Biochemist: Which surface does this nanobody cover on its target, a co-chaperone DjlA N-terminal domain-containing protein from Bacillota?

The target is: MFLNMLNERESKDFLELALIAMNINGIIKESEKAVFQTYKMETGLQDYELVGKDYNQLVTVFQASTKKVKKAIIIELAGVLDADEEVDENERKWIEKLGIDWGFRNTEIRKMVRWVEDFNDLLKEGYEYINNR

The starting nanobody, numbered sequentially rather than by an antibody scheme, is: QVQLVESGGGLVQAGGSLRLSCAASGRTDSIYSMGWFRQAPGKERDIVAAILVSDGKTYYADSVKGRFTISRDNAKNTVYLQMNSLKPEDTAVYYCNAVLRSRKGFTLSNSWGQGTQVTVSS

A model of the two together, with the target as the first chain:
């Protein structure tokens, strides 16, 4: 669980950024509300109302955050984008652009995204062993 | 792949109480949070209450705070909504929701119940 590395301001801005990421995936409004409320509860921001900050505002405000916080955000967003067990090319390009805008090398971003995908693949295999036999 | 089945809806007079239940089955170990949403005629489906599985932290919409209580029976993978002091404006179809994630939290999906009607008469 990496969201606990974020302070309150960073957690609010993470929720704003996650909204943008989920809209890339075409997530329906009701499911979007459920996922956001779950993130709010995990971060202790149960009552936070989204402001609707744009991508460039969010990239800029996170420049003051630590490299560790930015990595945690990239990993958590990669998990959001891997929601259907696949990250498509457009989703991959989006998170790579975010990481590049924060000063990471493309190879670092690709390793983090791949780690999330591999982790989710291993979890899926584990559930298949438990559920199929 | 989680199936959700609601029960407990019905007709009640204003000031009365109802208790909704939502039983989860299937891959219930993937449930990260459970909650209740409602949709009144001509309106969008909005959150009513939610509970986080890991530590039991709760959320309530302002319109129901102090009147509704969400709880979860971990052993039965069942969430309840105790609705007290019901008002006509609480009339809606109530939907159970589960947000599904591994404990490490890298993919999220939703499962929704079919809905149960709650009607509060004046």
């Amino acid at each position: 669980m990496f969201l606990n590395m974020l302070n309150e301001r960073e957690s609010k801005d993470f929720l704003e950024l996650a909204l943008i990421a989920m809209n890339i995936n075409g997530i329906i409004k009701e499911s979007e509300k459920a996922v956001f409320q779950t993130y709010k509860m995990e971060t202790g921001l149960q009552d936070y109302e989204l402001v609707g900050k744009d991508y460039n505002q969010l990239v800029t405000v996170f420049q003051a955050s630590t490299k560790k916080v930015k990595k945690a955000i990239i990993i958590e967003l990669a998990g959001v984008l891997d929601a259907d067990e696949e990250v498509d090319e457009n989703e991959r390009k989006w998170i790579e652009k975010l990481g590049i805008d924060w000063g990471f090398r493309n190879t670092e971003i690709r390793k983090m995204v791949r780690w999330v995908e591999d982790f989710n693949d291993l979890l899926k295999e584990g559930y298949e062993y438990i559920n199929n036999r | 792949q989680v199936q959700l089945v609601e029960s407990g809806g019905g007709l009640v007079q204003a000031g009365g109480s109802l208790r909704l239940s939502c039983a989860a089955s299937g891959r219930t170990d993937s449930i990260y949070s459970m909650g209740w949403f409602r949709q009144a005629p001509g309106k969008e489906r909005d959150i009513v209450a939610a509970i986080l599985v890991s530590d039991g932290k709760t959320y309530y919409a302002d319109s129901v705070k102090g009147r509704f209580t969400i709880s979860r029976d971990n052993a039965k993978n069942t969430v309840y909504l105790q609705m007290n002091s019901l008002k006509p404006e609480d009339t809606a179809v109530y939907y159970c929701n589960a947000v599904l994630r591994s404990r490490k939290g890298f993919t999220l999906s939703n499962s929704w119940g079919q809905g149960t009607q709650v009607t509060v008469s004046s």

Structural biologist: A mostly helical one. The framework, CDR1 and CDR2 lie along the target helix from Glu30 to Glu42, while CDR3 reaches a hydrophobic patch around target Ile75, Trp115, Val116 and Phe119. Nothing here comes from an assay: structures and binding effects alike are computed.

Biochemist: Each round is compared with the parent sequence, the best design so far. What comes of two CDR3 swaps, phenylalanine 106 to proline and leucine 108 to isoleucine?

Structural biologist: The variant is predicted to bind more tightly and becomes the parent sequence. Pro106 keeps target Ile75, Trp115 and Val116, giving up Phe2 and Phe119, while Ile108 meets target Val35 and Tyr39 as leucine does. Proline may stiffen the loop, but neither swap is isolated.

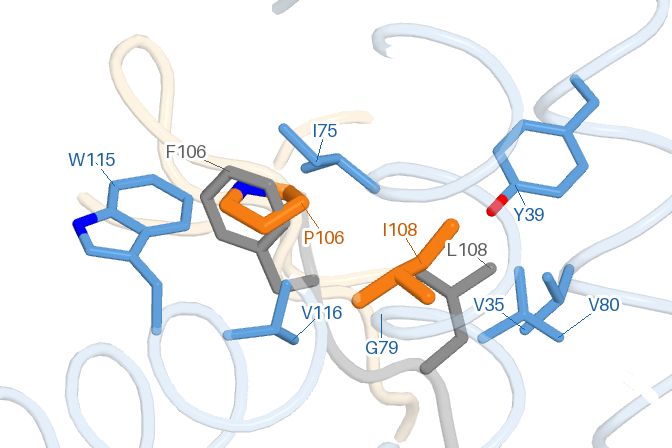
Phenylalanine 106 to proline and leucine 108 to isoleucine, with old side chains gray, new ones orange, and target residues, including Val35 and Trp115, blue. The close-ups each come from a single predicted structure, whose polar contacts are dashed; some don't hold up in repeat predictions, and the text doesn't count them.

Biochemist: What about proline 106 to glycine?

Structural biologist: It is a poorer predicted binder. Glycine only grazes target Ile75, Trp115 and Val116, where the proline ring rests. Lost hydrophobic contact and a looser backbone could both contribute.

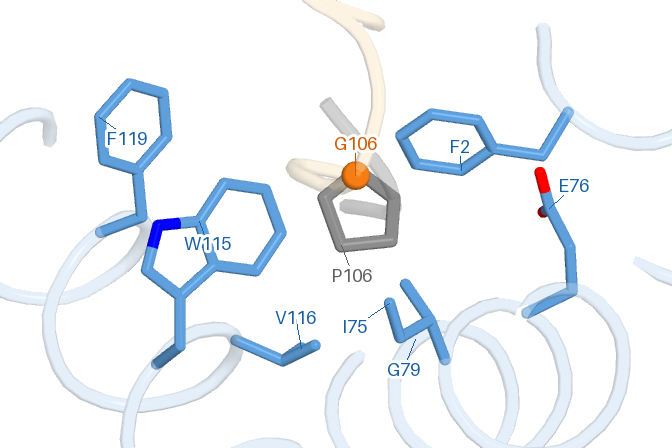
Proline 106 to glycine, with target Ile75, Trp115 and Val116.

Biochemist: And tyrosine 32 to glutamate in CDR1, with lysine 104 to tyrosine and proline 106 to glycine in CDR3?

Structural biologist: That combination is predicted to bind more weakly. Tyr104 gains target Phe119 and Leu123, but Gly106 leaves the hydrophobic patch, and Glu32 puts a negative charge beside target Glu42, where tyrosine packs. Repulsion is plausible, though the glycine is already unfavorable alone.

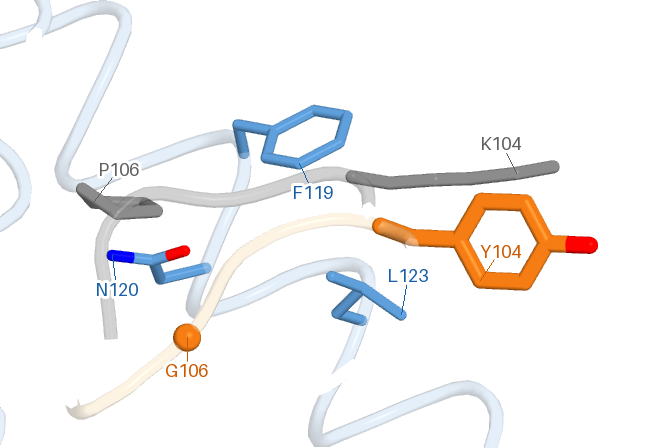
Proline 106 to glycine and lysine 104 to tyrosine, the old binder overlaid on the new pose, with target Phe119 and Leu123.

Biochemist: How does arginine 101 to asparagine, in CDR3, fare?

Structural biologist: It gives a poorer predicted binder. Arginine forms salt bridges with target Glu42 and Glu76 and lies against Met1. Short, neutral asparagine merely brushes that methionine, suggesting that this acidic spot favors a long, positive side chain.

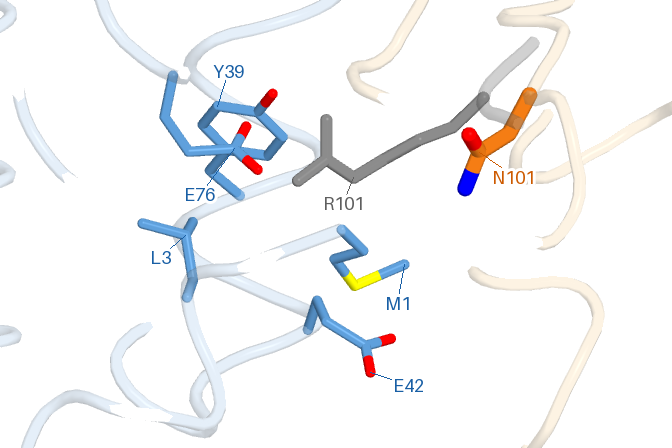
Arginine 101 to asparagine, with target Met1, Glu42 and Glu76.

Biochemist: What of tyrosine 32 to methionine, with asparagine 110 to valine in CDR3?

Structural biologist: Predicted binding is about the same, so the parent sequence stays. Methionine takes over tyrosine's contacts with target Met1, Thr38 and Glu42. Valine still touches target Ser31 but cannot make asparagine's hydrogen bonds to it. The swaps may be neutral or may cancel.

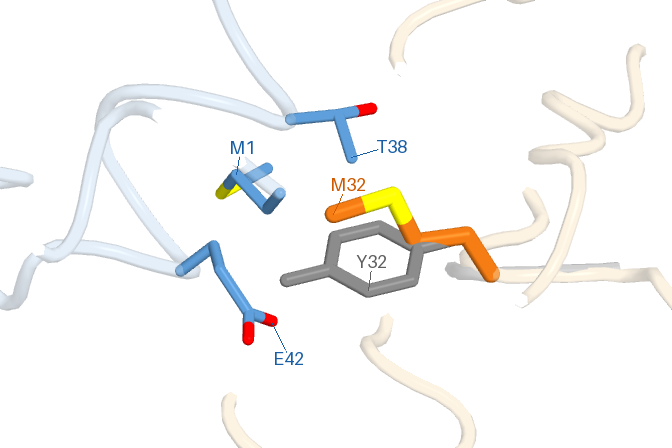
Tyrosine 32 to methionine, with target Met1, Thr38 and Glu42.

Biochemist: Within CDR3, what about glycine 105 to alanine and proline 106 to leucine?

Structural biologist: The pair is predicted to bind more weakly. Position 105 hardly reaches the target either way. Leu106 lies against target Met1 and Phe119 instead of Ile75, Trp115 and Val116, so hydrophobicity alone may not seat the loop.

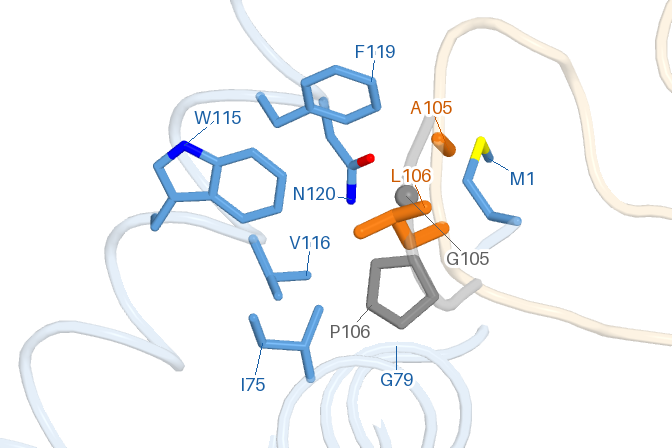
Proline 106 to leucine and glycine 105 to alanine, the old binder overlaid on the new pose, with target Met1, Trp115 and Phe119.

Biochemist: And isoleucine 108 to tyrosine with asparagine 110 to leucine?

Structural biologist: That is a far poorer predicted binder. Tyr108 retains target Val35 and Tyr39, while Leu110 trades hydrogen bonding to target Ser31 for a backbone bond to Asp84. Binder Pro106 also loses target Val116. Extra bulk may displace the loop, though the contacts hardly explain so large a drop.

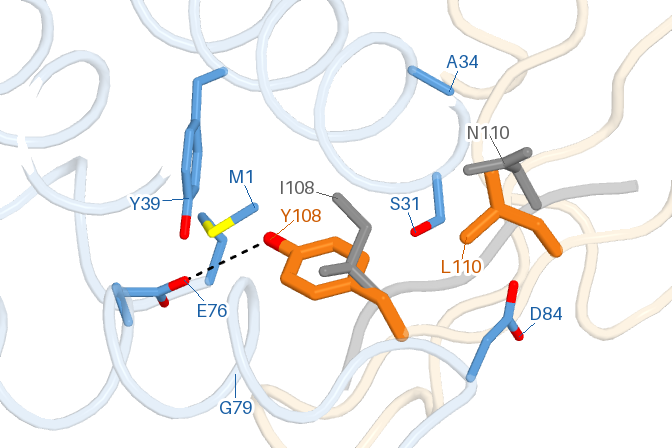
Isoleucine 108 to tyrosine and asparagine 110 to leucine, with target Ser31, Tyr39 and Asp84.

Biochemist: Suppose a round combines tyrosine 32 to lysine, arginine 101 to methionine and proline 106 to leucine?

Structural biologist: The result is predicted to bind more weakly. Lys32 gains a salt bridge with target Glu42, but uncharged Met101 forfeits arginine's bridges to target Glu42 and Glu76, and Leu106 loses target Ile75 and Val116. Those losses probably outweigh the new charge pair.

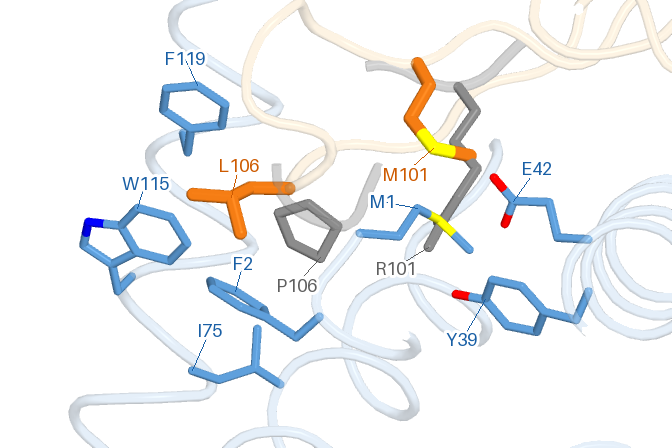
Proline 106 to leucine and arginine 101 to methionine, with target Glu42, Trp115 and Phe119.

Biochemist: What about arginine 27 to methionine in CDR1, plus lysine 104 to proline and asparagine 110 to valine?

Structural biologist: This is a better predicted binder, and all three swaps carry forward. Met27 keeps target Tyr127, and Val110 keeps target Ser31 without hydrogen bonding. Pro104 settles against target Phe2, whereas lysine only skims Met1. Another proline may help shape CDR3, but the credit cannot be divided.

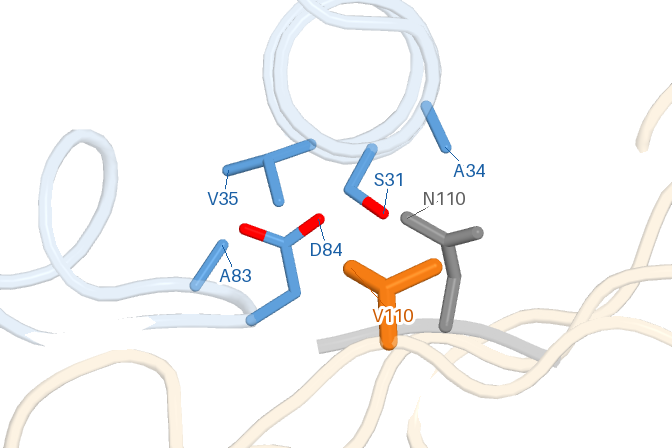
Asparagine 110 to valine, with target Ser31, Val35 and Asp84.

Biochemist: How about serine 102 to asparagine, proline 106 to glutamine and serine 109 to tyrosine, all in CDR3?

Structural biologist: That design is predicted to bind more weakly. Position 102 shifts from target Phe119 to Leu123, and Tyr109 adds only glancing contact where serine has no steady partner. Gln106 loses target Trp115 and Val116, a surface that probably suits a polar amide poorly.

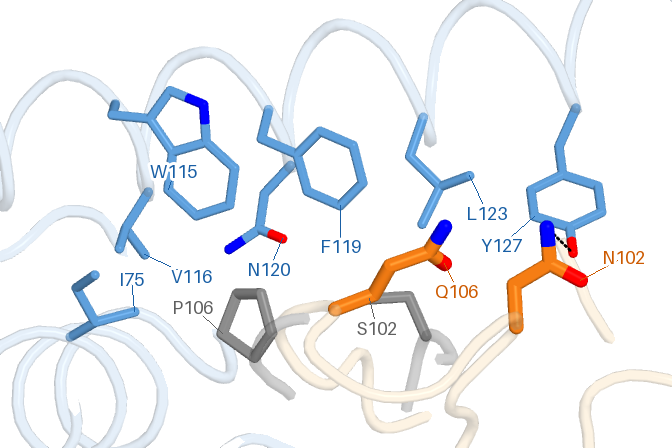
Proline 106 to glutamine and serine 102 to asparagine, with target Trp115, Phe119 and Leu123.

Biochemist: And isoleucine 108 to leucine with valine 110 to leucine?

Structural biologist: It is predicted to bind far more weakly. Position 108 moves from target Leu123 to Val35 and Tyr39, and Leu110 touches target Val35 as well as Ser31. These contacts do not explain the drop. Both swaps remove branching next to the backbone, which might alter the loop's shape.

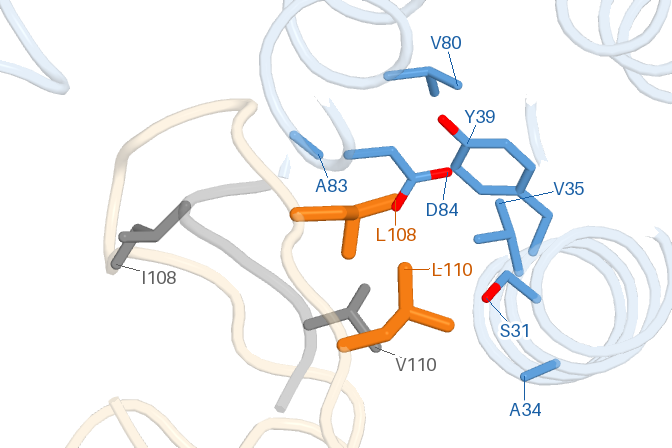
Valine 110 to leucine and isoleucine 108 to leucine, with target Ser31, Val35 and Tyr39.

Biochemist: What does serine 30 to asparagine do in CDR1?

Structural biologist: Predicted binding is essentially unchanged, and the swap is not kept. Serine has no lasting contact and asparagine just brushes target Tyr127, as befits the edge of an interface.

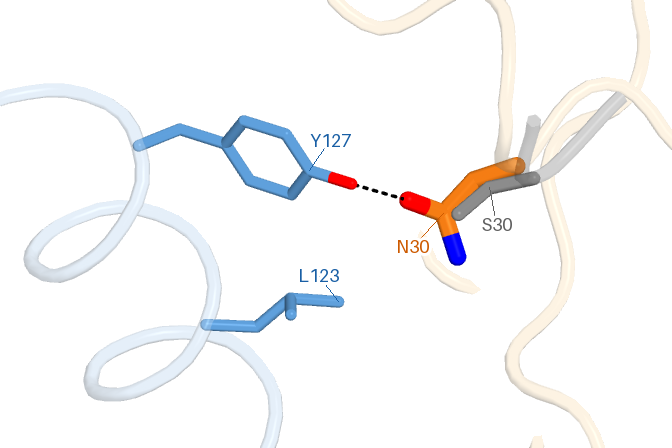
Serine 30 to asparagine, with target Leu123 and Tyr127.

Biochemist: And proline 106 to tyrosine with valine 110 to alanine?

Structural biologist: They make a poorer predicted binder. Tyr106 keeps target Trp115 and Val116 and exchanges Phe119 for Phe2 and Ile75, while Ala110 still meets target Ser31. With the patch still covered, the cost may lie in lost rigidity or in alanine's smaller size.

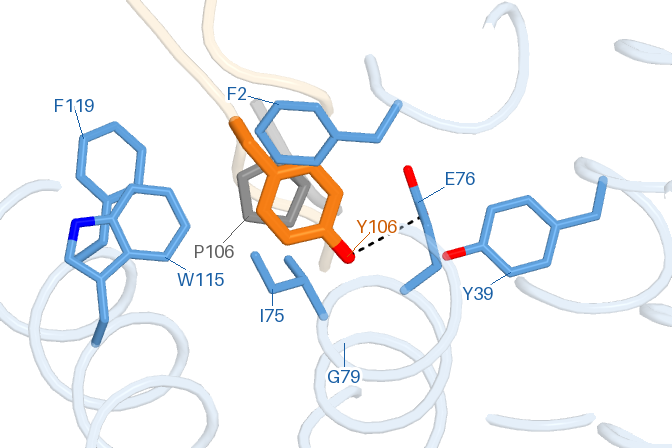
Proline 106 to tyrosine, the old binder overlaid on the new pose, with target Phe2, Ile75 and Trp115.

Biochemist: What follows from tyrosine 59 to serine in CDR2 and threonine 107 to tryptophan in CDR3?

Structural biologist: The variant is predicted to bind more tightly, and both swaps enter the parent sequence. Ser59 hydrogen bonds to target Gln37, which tyrosine simply leans on. Threonine makes only faint contacts, whereas Trp107 spreads across target Phe119, Asn120 and Leu123, and binder Ile108 moves onto target Val35, Val80 and Ala83. A broad ring suits that largely nonpolar surface, though either swap could be responsible.

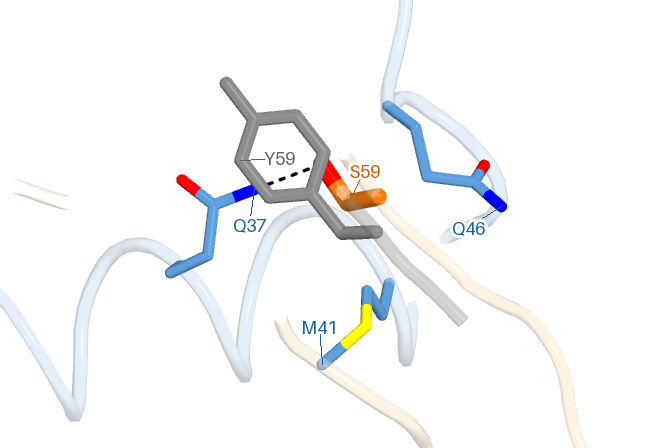
Tyrosine 59 to serine, with target Gln37, Met41 and Gln46.

Biochemist: What about glycine 105 to isoleucine and isoleucine 108 to proline?

Structural biologist: That yields a far poorer predicted binder. Ile105 reaches target Phe119 and Leu123 but lacks glycine's backbone hydrogen bond to target Met1. Pro108 keeps target Val35 and loses Val80 and Ala83. Both swaps restrict the backbone, perhaps in an unsuitable shape.

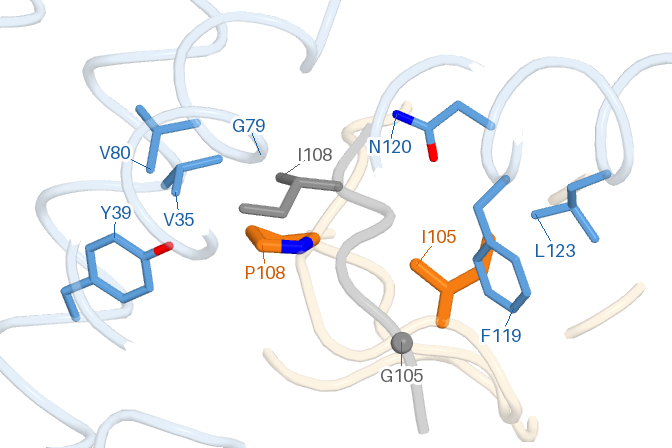
Isoleucine 108 to proline and glycine 105 to isoleucine, with target Val35, Val80 and Phe119.

Biochemist: And tyrosine 32 to serine?

Structural biologist: It is a better predicted binder and is kept. A hydrogen bond to target Glu42 replaces the ring's packing against Met1, Thr38 and Glu42. Binder Leu52 and Arg101 now press on that glutamate, and binder Ser102 bonds backbone to backbone with target Met1. The small hydroxyl side chain may let its neighbors settle closer.

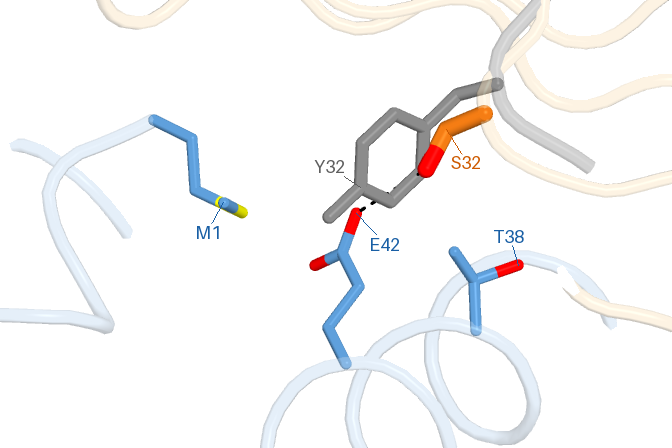
Tyrosine 32 to serine, with target Met1, Thr38 and Glu42.

Biochemist: How do proline 106 to glycine and valine 110 to asparagine fare?

Structural biologist: The design is predicted to bind far more weakly. Asn110 keeps target Ser31 and adds a backbone hydrogen bond to Asp84, but Gly106 loses the hydrophobic patch entirely. Binder Ser102 and Gly105 lose their backbone bonds to target Met1 while binder Pro104 gains one, suggesting that the loop rearranges.

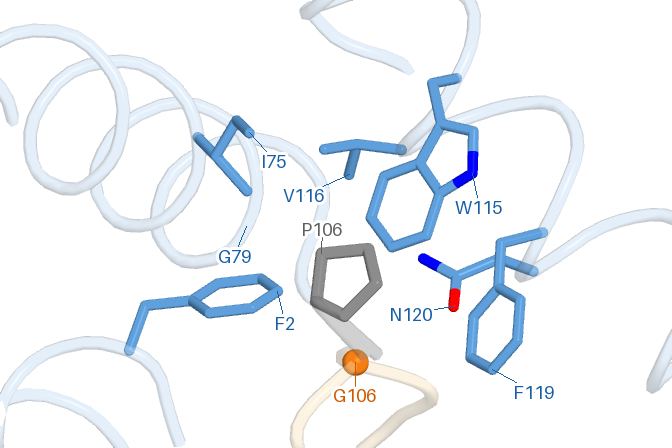
Proline 106 to glycine, with target Ile75, Trp115, Val116 and Phe119.

Biochemist: Which design is best overall?

Structural biologist: The one carrying Met27, Ser32, Ser59, Pro104, Pro106, Trp107, Ile108 and Val110. It is predicted to bind far more tightly than the starting nanobody, with a confidently modelled interface.

Its sequence is: QVQLVESGGGLVQAGGSLRLSCAASGMTDSISSMGWFRQAPGKERDIVAAILVSDGKTSYADSVKGRFTISRDNAKNTVYLQMNSLKPEDTAVYYCNAVLRSRPGPWISVSWGQGTQVTVSS

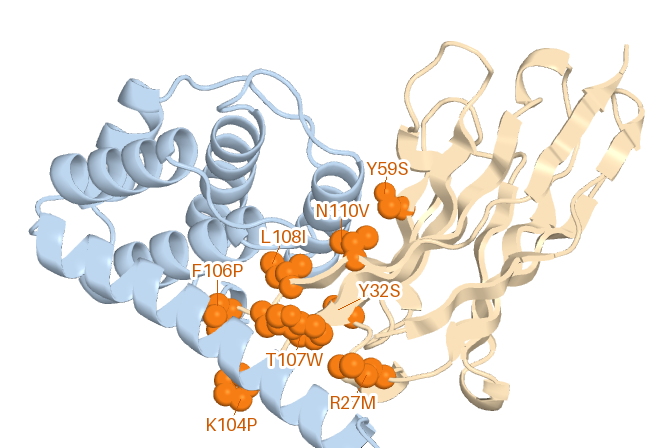
The final complex, target pale blue and binder pale orange, with side chains that differ from the start as orange spheres.

Biochemist: So what does this target want from a binder?

Structural biologist: The predictions favor a CDR3 that fits its nonpolar surfaces: compact proline at 106 against target Ile75, Trp115, Val116 and Phe119, tryptophan at 107 over target Phe119 and Leu123, isoleucine at 108 against target Val35, Tyr39, Val80 and Ala83, and valine at 110 beside target Ser31. Of these, only proline has support from a single swap.

At the acidic spot, they favor arginine at 101 bridging target Glu42 and Glu76, and serine at 32 hydrogen bonding to target Glu42, both supported by single swaps. Along that helix, binder Ser33 and Ser59 hydrogen bond to target Thr38 and Gln37, while unvaried framework charges pair with target Glu30 and Lys33.

They disfavor replacing binder Pro106 or removing the charge at 101. From combined swaps only, they also argue against glutamate at 32, side chains at 105, replacing Ile108, and leucine at 110.